Scientist: The target is a RidA family protein from Actinomycetes, and the binder is a nanobody, with both chains numbered sequentially as shown.
Target: MAIERIDTDPSRAGELPYAPVVKIDAPATMYFLGGATALPLYHNHPHVPEECVLPDDIVEQTHRVMRNIQQVLDHLGLTWRNVVKTTEYITDIRDADLMHATMDEYYQGWTPAATMVAVNNLSAPGARFELDAVAMGPQT
Starting nanobody: EVQLVESGGGLVQAGGSLRLFCAASGFTVGDFLMAWLRQAPGKRREWVALITRKGKPVYADSVKDRFTISRDNAKNTVSLQMNSLKPEDTAIYFCARLDVEEDILWGQGTQVTVSS

Backbone model:
């Protein structure tokens, strides 16, 4: 299995907070990760108010989202380089640069193929960012 | 013990300038994303500027082109140069460290007051 970012202009790759293309040479195992908010990865349903406190700012929320996905990747024996496609859901498009700078601290030079969209609300009251991800690992 | 200590706040006239400093101990500022936030009376805390591990600065729209974040690895400090200050910039300013493995570390804050 090989995972490769492909740019149409490699000299300008650093301008993008996403990859234009991510190529996967099979065979591989595909993982569809559940969407993550800044709420804890596990929390009770029906909701318990003490577990559903969200910070106001986009940087703290992005940090928590990425920490939640990091736990999933660690459990699978994968790294952020195994994340090949994301959809970035944000409630205020003006936060995009702060969100991406925070995500970059986790990606460490890797960038999946990504789509960002602004939405009115997310899966929890007060959530400002939610991340949907697909990862690829060695065939099992 | 890890700490962040802010300084340089004060009273300044609208249109003036001020430089804030954040001194770090117990860790190296260049190893982390570092940031400045502010909280105005009755308002929620907001991110103002950050500098990534690689040294890339990112700013909130409200301060872009007026504020400059910088890092001095030799002095283990992060600073915020604030130019063309407006009364709306009045707030307590906090320094913060983002560590991918820990909760965000906060300083105690320094007051900036911009009079008209």
């Amino acid at each position: 299995m090989a995972i490769e970012r492909i740019d149409t202009d490699p000299s300008r790759a650093g301008e993008l907070p996403y990859a234009p293309v991510v190529k996967i040479d099979a065979p591989a195992t595909m993982y569809f990760l559940g969407g993550a908010t800044a709420l804890p990865l596990y929390h009770n349903h029906p909701h318990v108010p003490e577990e559903c406190v969200l910070p106001d700012d986009i940087v703290e929320q992005t940090h928590r989202v990425m920490r939640n996905i990091q736990q999933v990747l660690d459990h699978l024996g994968l790294t952020w380089r195994n994340v090949v496609k994301t959809t970035e859901y944000i409630t205020d498009i003006r936060d995009a640069d702060l969100m991406h700078a925070t995500m970059d601290e986790y990606y460490q030079g890797w960038t999946p193929a990504a789509t960002m969209v602004a939405v009115n609300n997310l899966s929890a009251p007060g959530a400002r960012f939610e991340l949907d991800a697909v990862a690829m690992g060695p065939q099992t | 013990e890890v700490q962040l200590v802010e300084s340089g706040g004060g009273l300044v006239q609208a249109g003036g300038s001020l430089r804030l400093f954040c001194a770090a101990s117990g860790f190296t500022v260049g190893d982390f994303l570092m940031a400045w936030l502010r909280q105005a009376p009755g308002k929620r805390r907001e991110w103002v500027a950050l500098i990534t591990r690689k040294g890339k600065p990112v700013y909130a729209d409200s301060v872009k082109d007026r504020f400059t974040i910088s890092r001095d690895n030799a002095k283990n400090t992060v600073s915020l140069q604030m130019n063309s200050l407006k009364p709306e910039d009045t707030a307590i300013y906090f320094c913060a460290r983002l560590d991918v493995e820990e909760d965000i570390l906060w300083g105690q804050g320094t007051q900036v007051t911009v009079s008209s």
Structures and outcomes alike are computed, not measured, so the binding effects discussed here may be plausible but remain predictions.

Scientist: The first mutant is L50F. What does L50 do beforehand?

Colleague: L50 sits in CDR2 and packs against the target's L98 and A101. With phenylalanine there, the mutant scores below the starting design, which stays the incumbent. The model doesn't settle on a reliable pose, so there are no new contacts to read, and the loss goes unexplained.

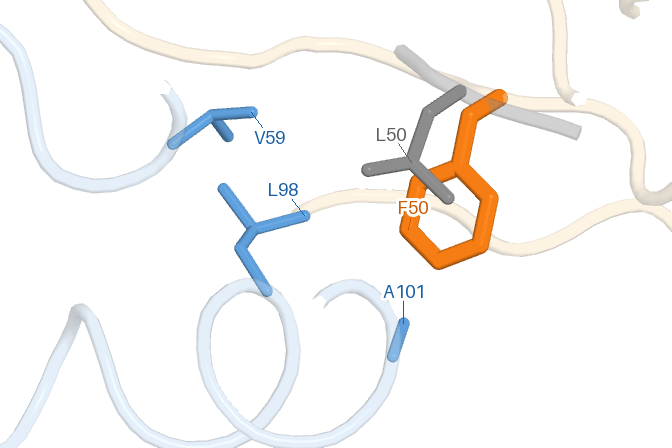
L50F in close-up, with the old side chain in gray, the new one in orange, and the target's V59, L98 and A101 in blue. Here and below, any dashes link polar atoms that lie close in one sampled model; some don't hold up in repeat predictions, and the text doesn't count them.

Scientist: Next is M34T/L50F. M34 is in CDR1 and has no steady contact with the target, while L50 still lies on the target's L98 and A101. What happens?

Colleague: Predicted affinity increases, and this double mutant becomes the incumbent. F50 now packs on the target's D97, L98 and A101, and the whole pose shifts: L33 moves from the target's E105 to its A101, and A35 gains contact with L98. The larger aromatic ring probably suits this patch, but L50F alone does worse, so the gain depends on T34 being present. M34T is never tried by itself.

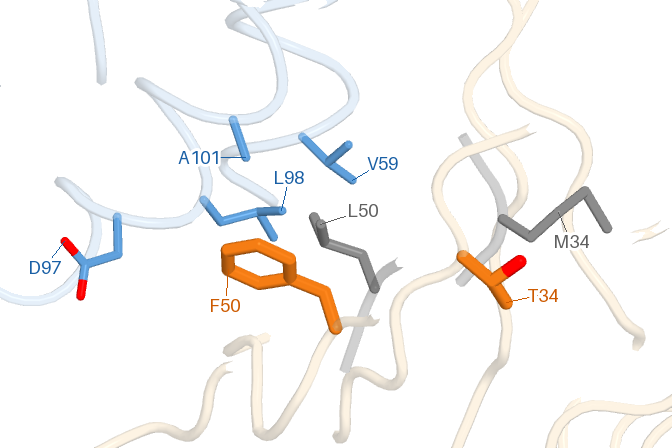
M34T/L50F in close-up, with the target's V59, D97, L98 and A101.

Scientist: What about V58P, also in CDR2?

Colleague: V58 only grazes the target's D97. The substitution leaves the score about level, so the incumbent stays. P58 has no steady contact, while L33 gains packing on the target's E105 and R53 loses its own packing there. Trading one slight, nonpolar contact for none plausibly costs little.

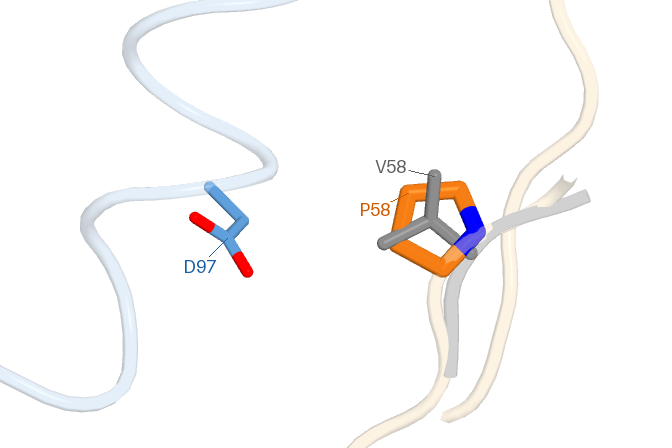
V58P in close-up, with the target's D97.

Scientist: Then L33V/E102T. L33, in CDR1, packs on the target's A101, and E102, in CDR3, makes a hydrogen bond through its backbone to the target's H63.

Colleague: Predicted affinity decreases sharply, and the incumbent is kept. No dependable pose emerges for the double mutant. Valine is smaller than leucine and may fill the site less well, but the two substitutions come together, so neither can be blamed on its own.

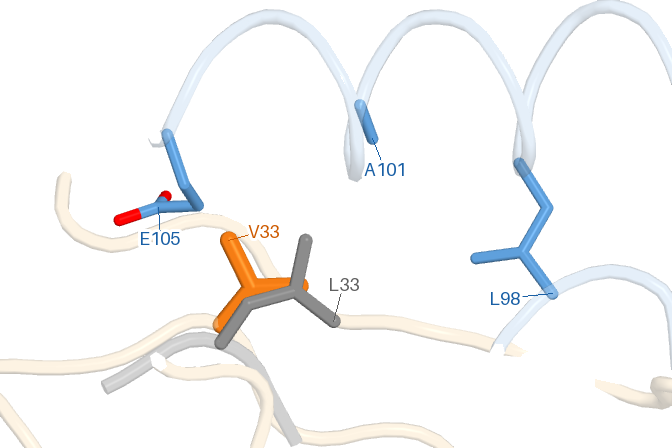
L33V in close-up, with the target's L98, A101 and E105.

Scientist: Consider F50M/R53E, both in CDR2. F50 covers the target's D97, L98 and A101, and R53 packs on the target's E105 and forms a salt bridge with it.

Colleague: The modelled interface deteriorates, and the incumbent holds. M50 touches the target's V59 and L98 instead, and E53 now sits near E105 with the same negative charge. Repulsion there is a likely contributor, though the loss of the aromatic ring may matter too.

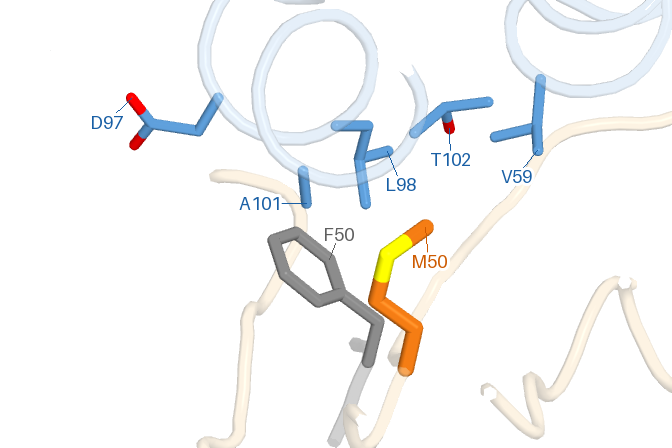
F50M in close-up, with the target's V59, D97, L98, A101 and T102.

Scientist: How does R53K/E101M do? R53 still has its salt bridge to the target's E105, and E101, in CDR3, lightly touches the target's R67.

Colleague: It scores far below the incumbent, which remains in place. The model finds no trustworthy pose. Lysine keeps the positive charge, so charge at position 53 doesn't explain the result. Methionine does remove a negative charge near R67, which may hurt, but the pair leaves the cause open.

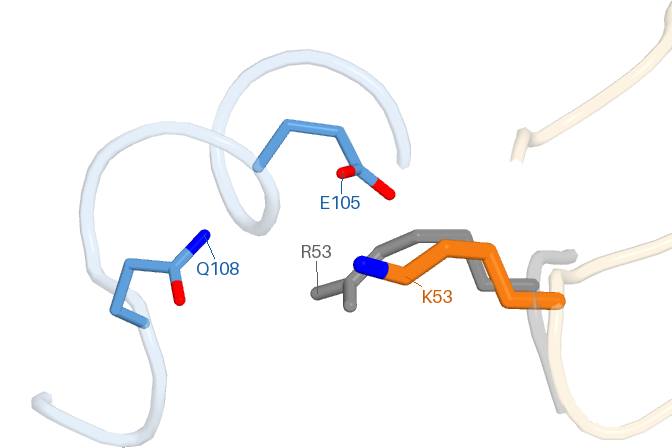
R53K in close-up, with the target's E105 and Q108.

Scientist: L98V is a single substitution in CDR3. What is the binder's L98 touching?

Colleague: It packs on the target's H63, T102 and E105. Predicted affinity increases with valine, and this mutant is the new incumbent. V98 keeps only the contact with E105, while L33 gains packing on that same residue. The smaller side chain may let its neighbor in closer, though the contact list alone wouldn't foretell a gain.

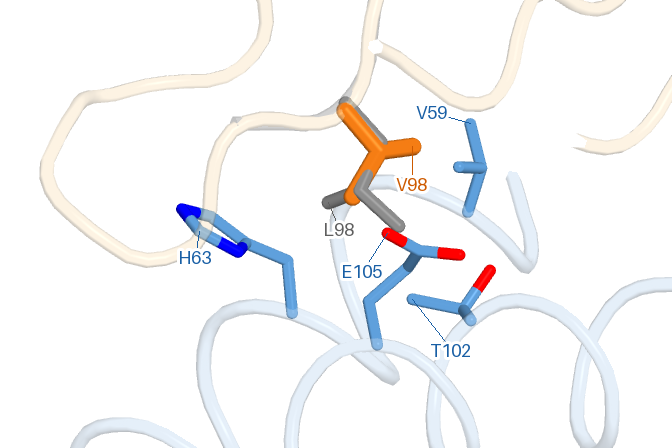
L98V in close-up, with the target's V59, H63, T102 and E105.

Scientist: Now L33F/F50L. L33 packs on the target's A101 and E105, and F50 on its D97, L98 and A101.

Colleague: The modelled interface deteriorates badly, so the incumbent carries on. The pose can't be relied on. This mutant puts an aromatic ring at 33 and takes one away at 50, and either change in bulk could be the trouble.

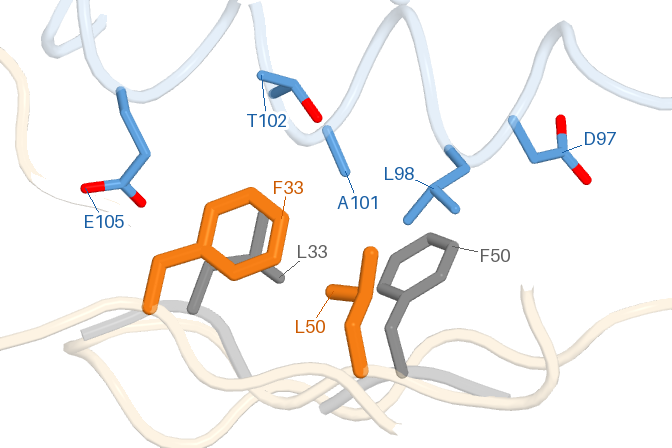
L33F/F50L in close-up, with the target's D97, L98, A101, T102 and E105.

Scientist: And F50L/V58Y? F50 has the same three contacts, and V58 packs on the target's D97.

Colleague: The mutant lands far below the incumbent, which is retained. L50 keeps the target's L98 and A101 but loses D97, while Y58 reaches D97 and A101. Elsewhere, L33 comes off A101 and A35 off L98. Losing the ring at 50 may loosen this patch, but Y58 could equally be disturbing it.

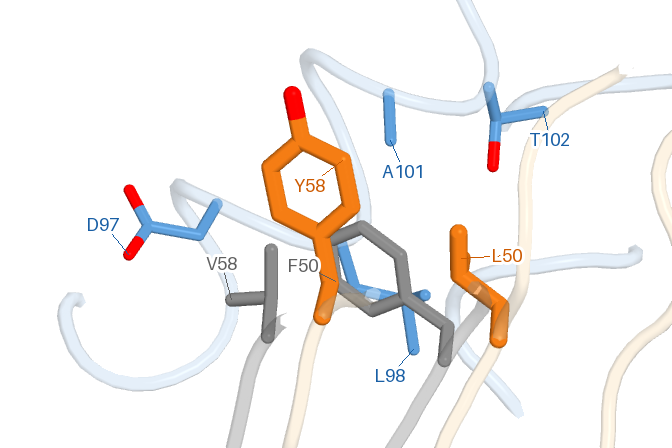
F50L/V58Y in close-up, with the target's D97, L98, A101 and T102.

Scientist: Next, P57T/V58R. P57 has no steady contact, and V58 packs on the target's D97.

Colleague: This one scores above the incumbent and replaces it. T57 still makes no steady contact, and R58 only brushes D97. A positive charge near that negative residue is a reasonable explanation, but the two substitutions arrive together, so T57 may contribute as well.

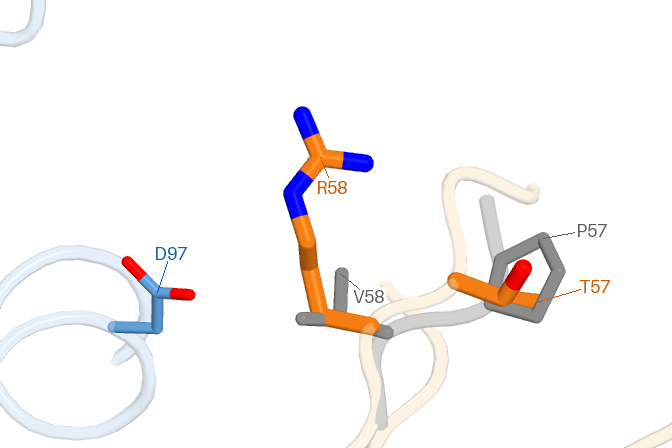
P57T/V58R in close-up, with the target's D97.

Scientist: What does L33Y do? L33 packs on the target's A101, T102 and E105.

Colleague: Predicted affinity falls a long way, and the incumbent stays. No pose can be trusted for the mutant. Tyrosine is bulkier and more polar than leucine, so it may not fit where leucine does. Here the substitution stands alone, so the loss belongs to it.

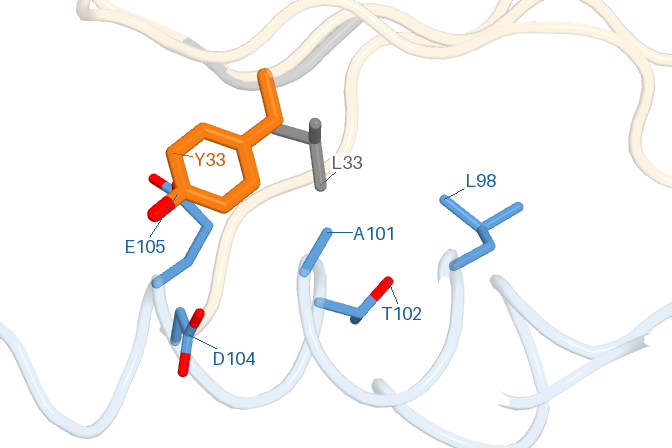
L33Y laid onto the earlier design's pose, with the target's L98, A101, T102, D104 and E105.

Scientist: And L33P, at the same CDR1 position, with the same three contacts at stake?

Colleague: Again the mutant scores far below the incumbent, which is unchanged, and again the model offers no reliable pose. Proline is smaller than leucine and restricts the backbone, and either property could upset the loop.

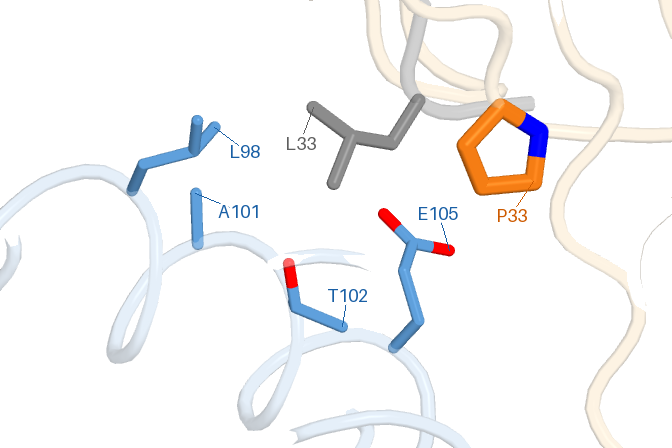
L33P in close-up, with the target's L98, A101, T102 and E105.

Scientist: L33I/I104L looks gentler on paper. L33 has those same contacts, and I104, in CDR3, packs on the target's E60 and H63.

Colleague: The modelled interface deteriorates heavily all the same, and the incumbent is kept. The pose is too uncertain to interpret. Leucine and isoleucine match in size and polarity, so only side-chain shape differs. That hints at a tight fit at one position or both, without saying which.

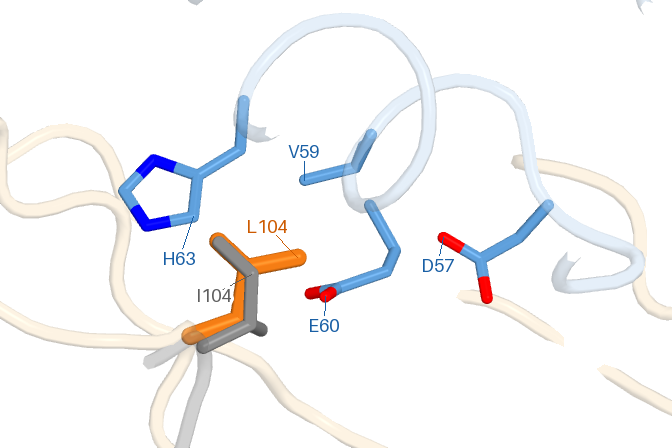
I104L in close-up, with the target's D57, V59, E60 and H63.

Scientist: Take F50I/E102D. F50 packs on the target's D97, L98 and A101, and E102 uses its backbone to hydrogen-bond the target's H63 and R67.

Colleague: Predicted affinity drops steeply, leaving the incumbent where it is. I50 holds on to L98 and A101 but not D97. D102 keeps both backbone hydrogen bonds. A35 lets go of L98, and V98 of E105. The missing aromatic ring is the likelier cause, since the contacts at 102 survive, but the pair doesn't prove it.

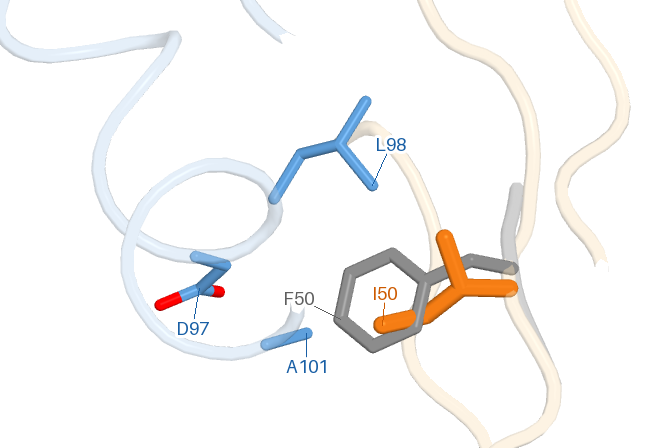
F50I in close-up, with the target's D97, L98 and A101.

Scientist: D99H/V100A changes two neighbors in CDR3. What do they touch?

Colleague: D99 slightly touches the target's H63, and V100 packs on its E105 and Y106. The mutant scores below the incumbent, so nothing is carried forward. H99 grazes H63 and Y106, and A100 keeps its packing and adds a backbone hydrogen bond to Y106. The contacts don't account for the loss, though alanine's smaller side chain may simply bury less surface.

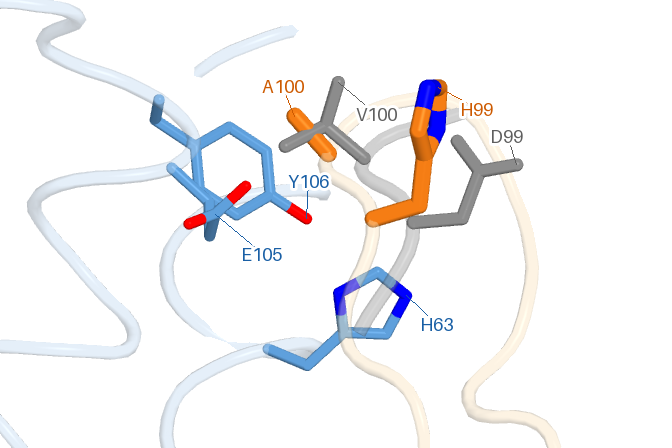
D99H/V100A in close-up, with the target's H63, E105 and Y106.

Scientist: R58I returns to CDR2, where R58 lightly touches the target's D97. Does it matter?

Colleague: It does: predicted affinity decreases by a wide margin, and the incumbent remains. The mutant has no dependable pose. Isoleucine removes the positive charge near D97, which fits the idea that charge helps here, even though the modelled contact is slight.

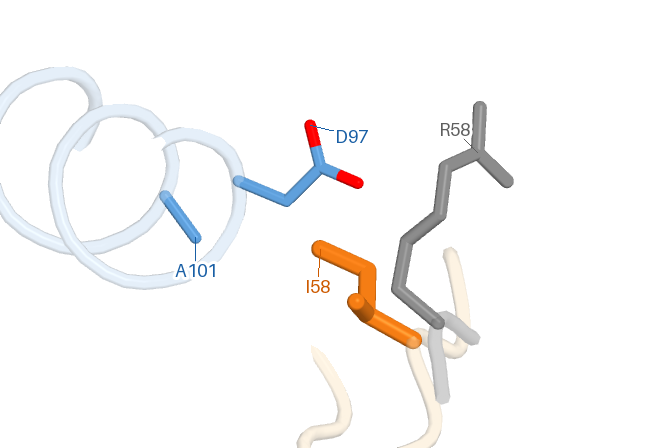
R58I in close-up, with the target's D97 and A101.

Scientist: What of D103Y in CDR3? D103 barely meets the target's H63 and R67.

Colleague: The mutant falls far below the incumbent, which stands. Yet Y103 gains contacts, packing on the target's H63, R64 and R67 and making a backbone hydrogen bond to H63. Meanwhile L33 loses E105, A35 loses L98, and L37 loses D57. Removing a negative charge close to R67 may be part of the cost, and the new contacts evidently don't make up for what goes.

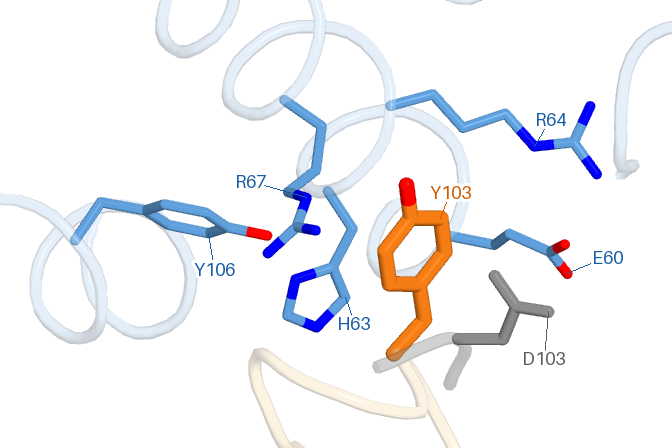
D103Y in close-up, with the target's E60, H63, R64, R67 and Y106.

Scientist: And V98W, where V98 packs on the target's E105?

Colleague: The modelled interface deteriorates severely, so the incumbent is retained. No convincing pose appears. Tryptophan is much larger than valine, and the space at this spot is probably too small for it.

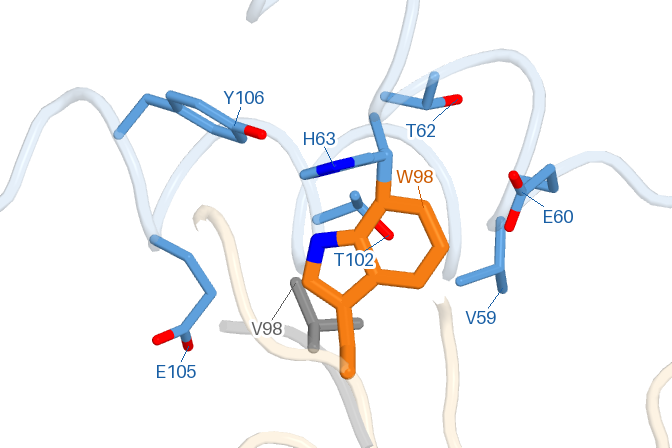
V98W in close-up, with the target's V59, E60, T62, H63, T102, E105 and Y106.

Scientist: Which design stands as the overall best?

Colleague: The one carrying M34T, L50F, P57T, V58R and L98V, whose predicted affinity is far above the start.
Final nanobody: EVQLVESGGGLVQAGGSLRLFCAASGFTVGDFLTAWLRQAPGKRREWVAFITRKGKTRYADSVKDRFTISRDNAKNTVSLQMNSLKPEDTAIYFCARVDVEEDILWGQGTQVTVSS

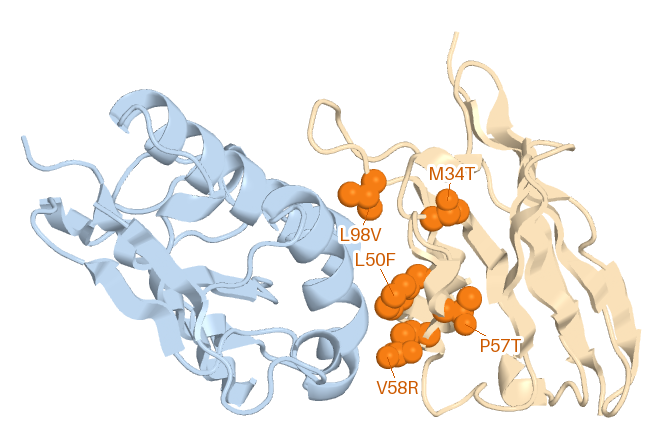
The whole final complex, with the target in pale blue, the binder in pale orange, and the side chains that differ from the start as orange spheres.

Scientist: So what does this target want from a binder?

Colleague: The predictions favor a snug nonpolar core set among charged contacts. At 33 they favor leucine: tyrosine and proline each fail alone, and valine, phenylalanine and isoleucine fail in pairs. At 50 they favor phenylalanine against the target's D97, L98 and A101, provided T34 is there. Methionine, leucine and isoleucine all do worse at 50, though always with a partner substitution.

Scientist: And the rest of the loops?

Colleague: At 98, a small nonpolar side chain is favored: valine beats leucine, and tryptophan is far worse. At 53, arginine pairs with the target's E105. Glutamate and lysine both come out worse there, again in pairs. At 58, arginine near D97 is favored over isoleucine, and its gain over valine comes together with T57. In CDR3, D103 is best left alone, V100 and I104 supply nonpolar packing, and E102 contributes through its backbone.

Scientist: Does the framework matter?

Colleague: In the model, yes. L37, Q39, R45, W47 and W106 all touch the target, but none is varied, so their importance is untested. R44 packs on the target's R128 despite the like charge, which makes it a questionable spot.

Scientist: What should a designer avoid?

Colleague: The predictions speak against bulk at 98, any of the tried replacements for L33, negative charge facing E105, and loss of the positive charge near D97. They also warn against judging by contacts alone: D103Y gains several and still scores far worse.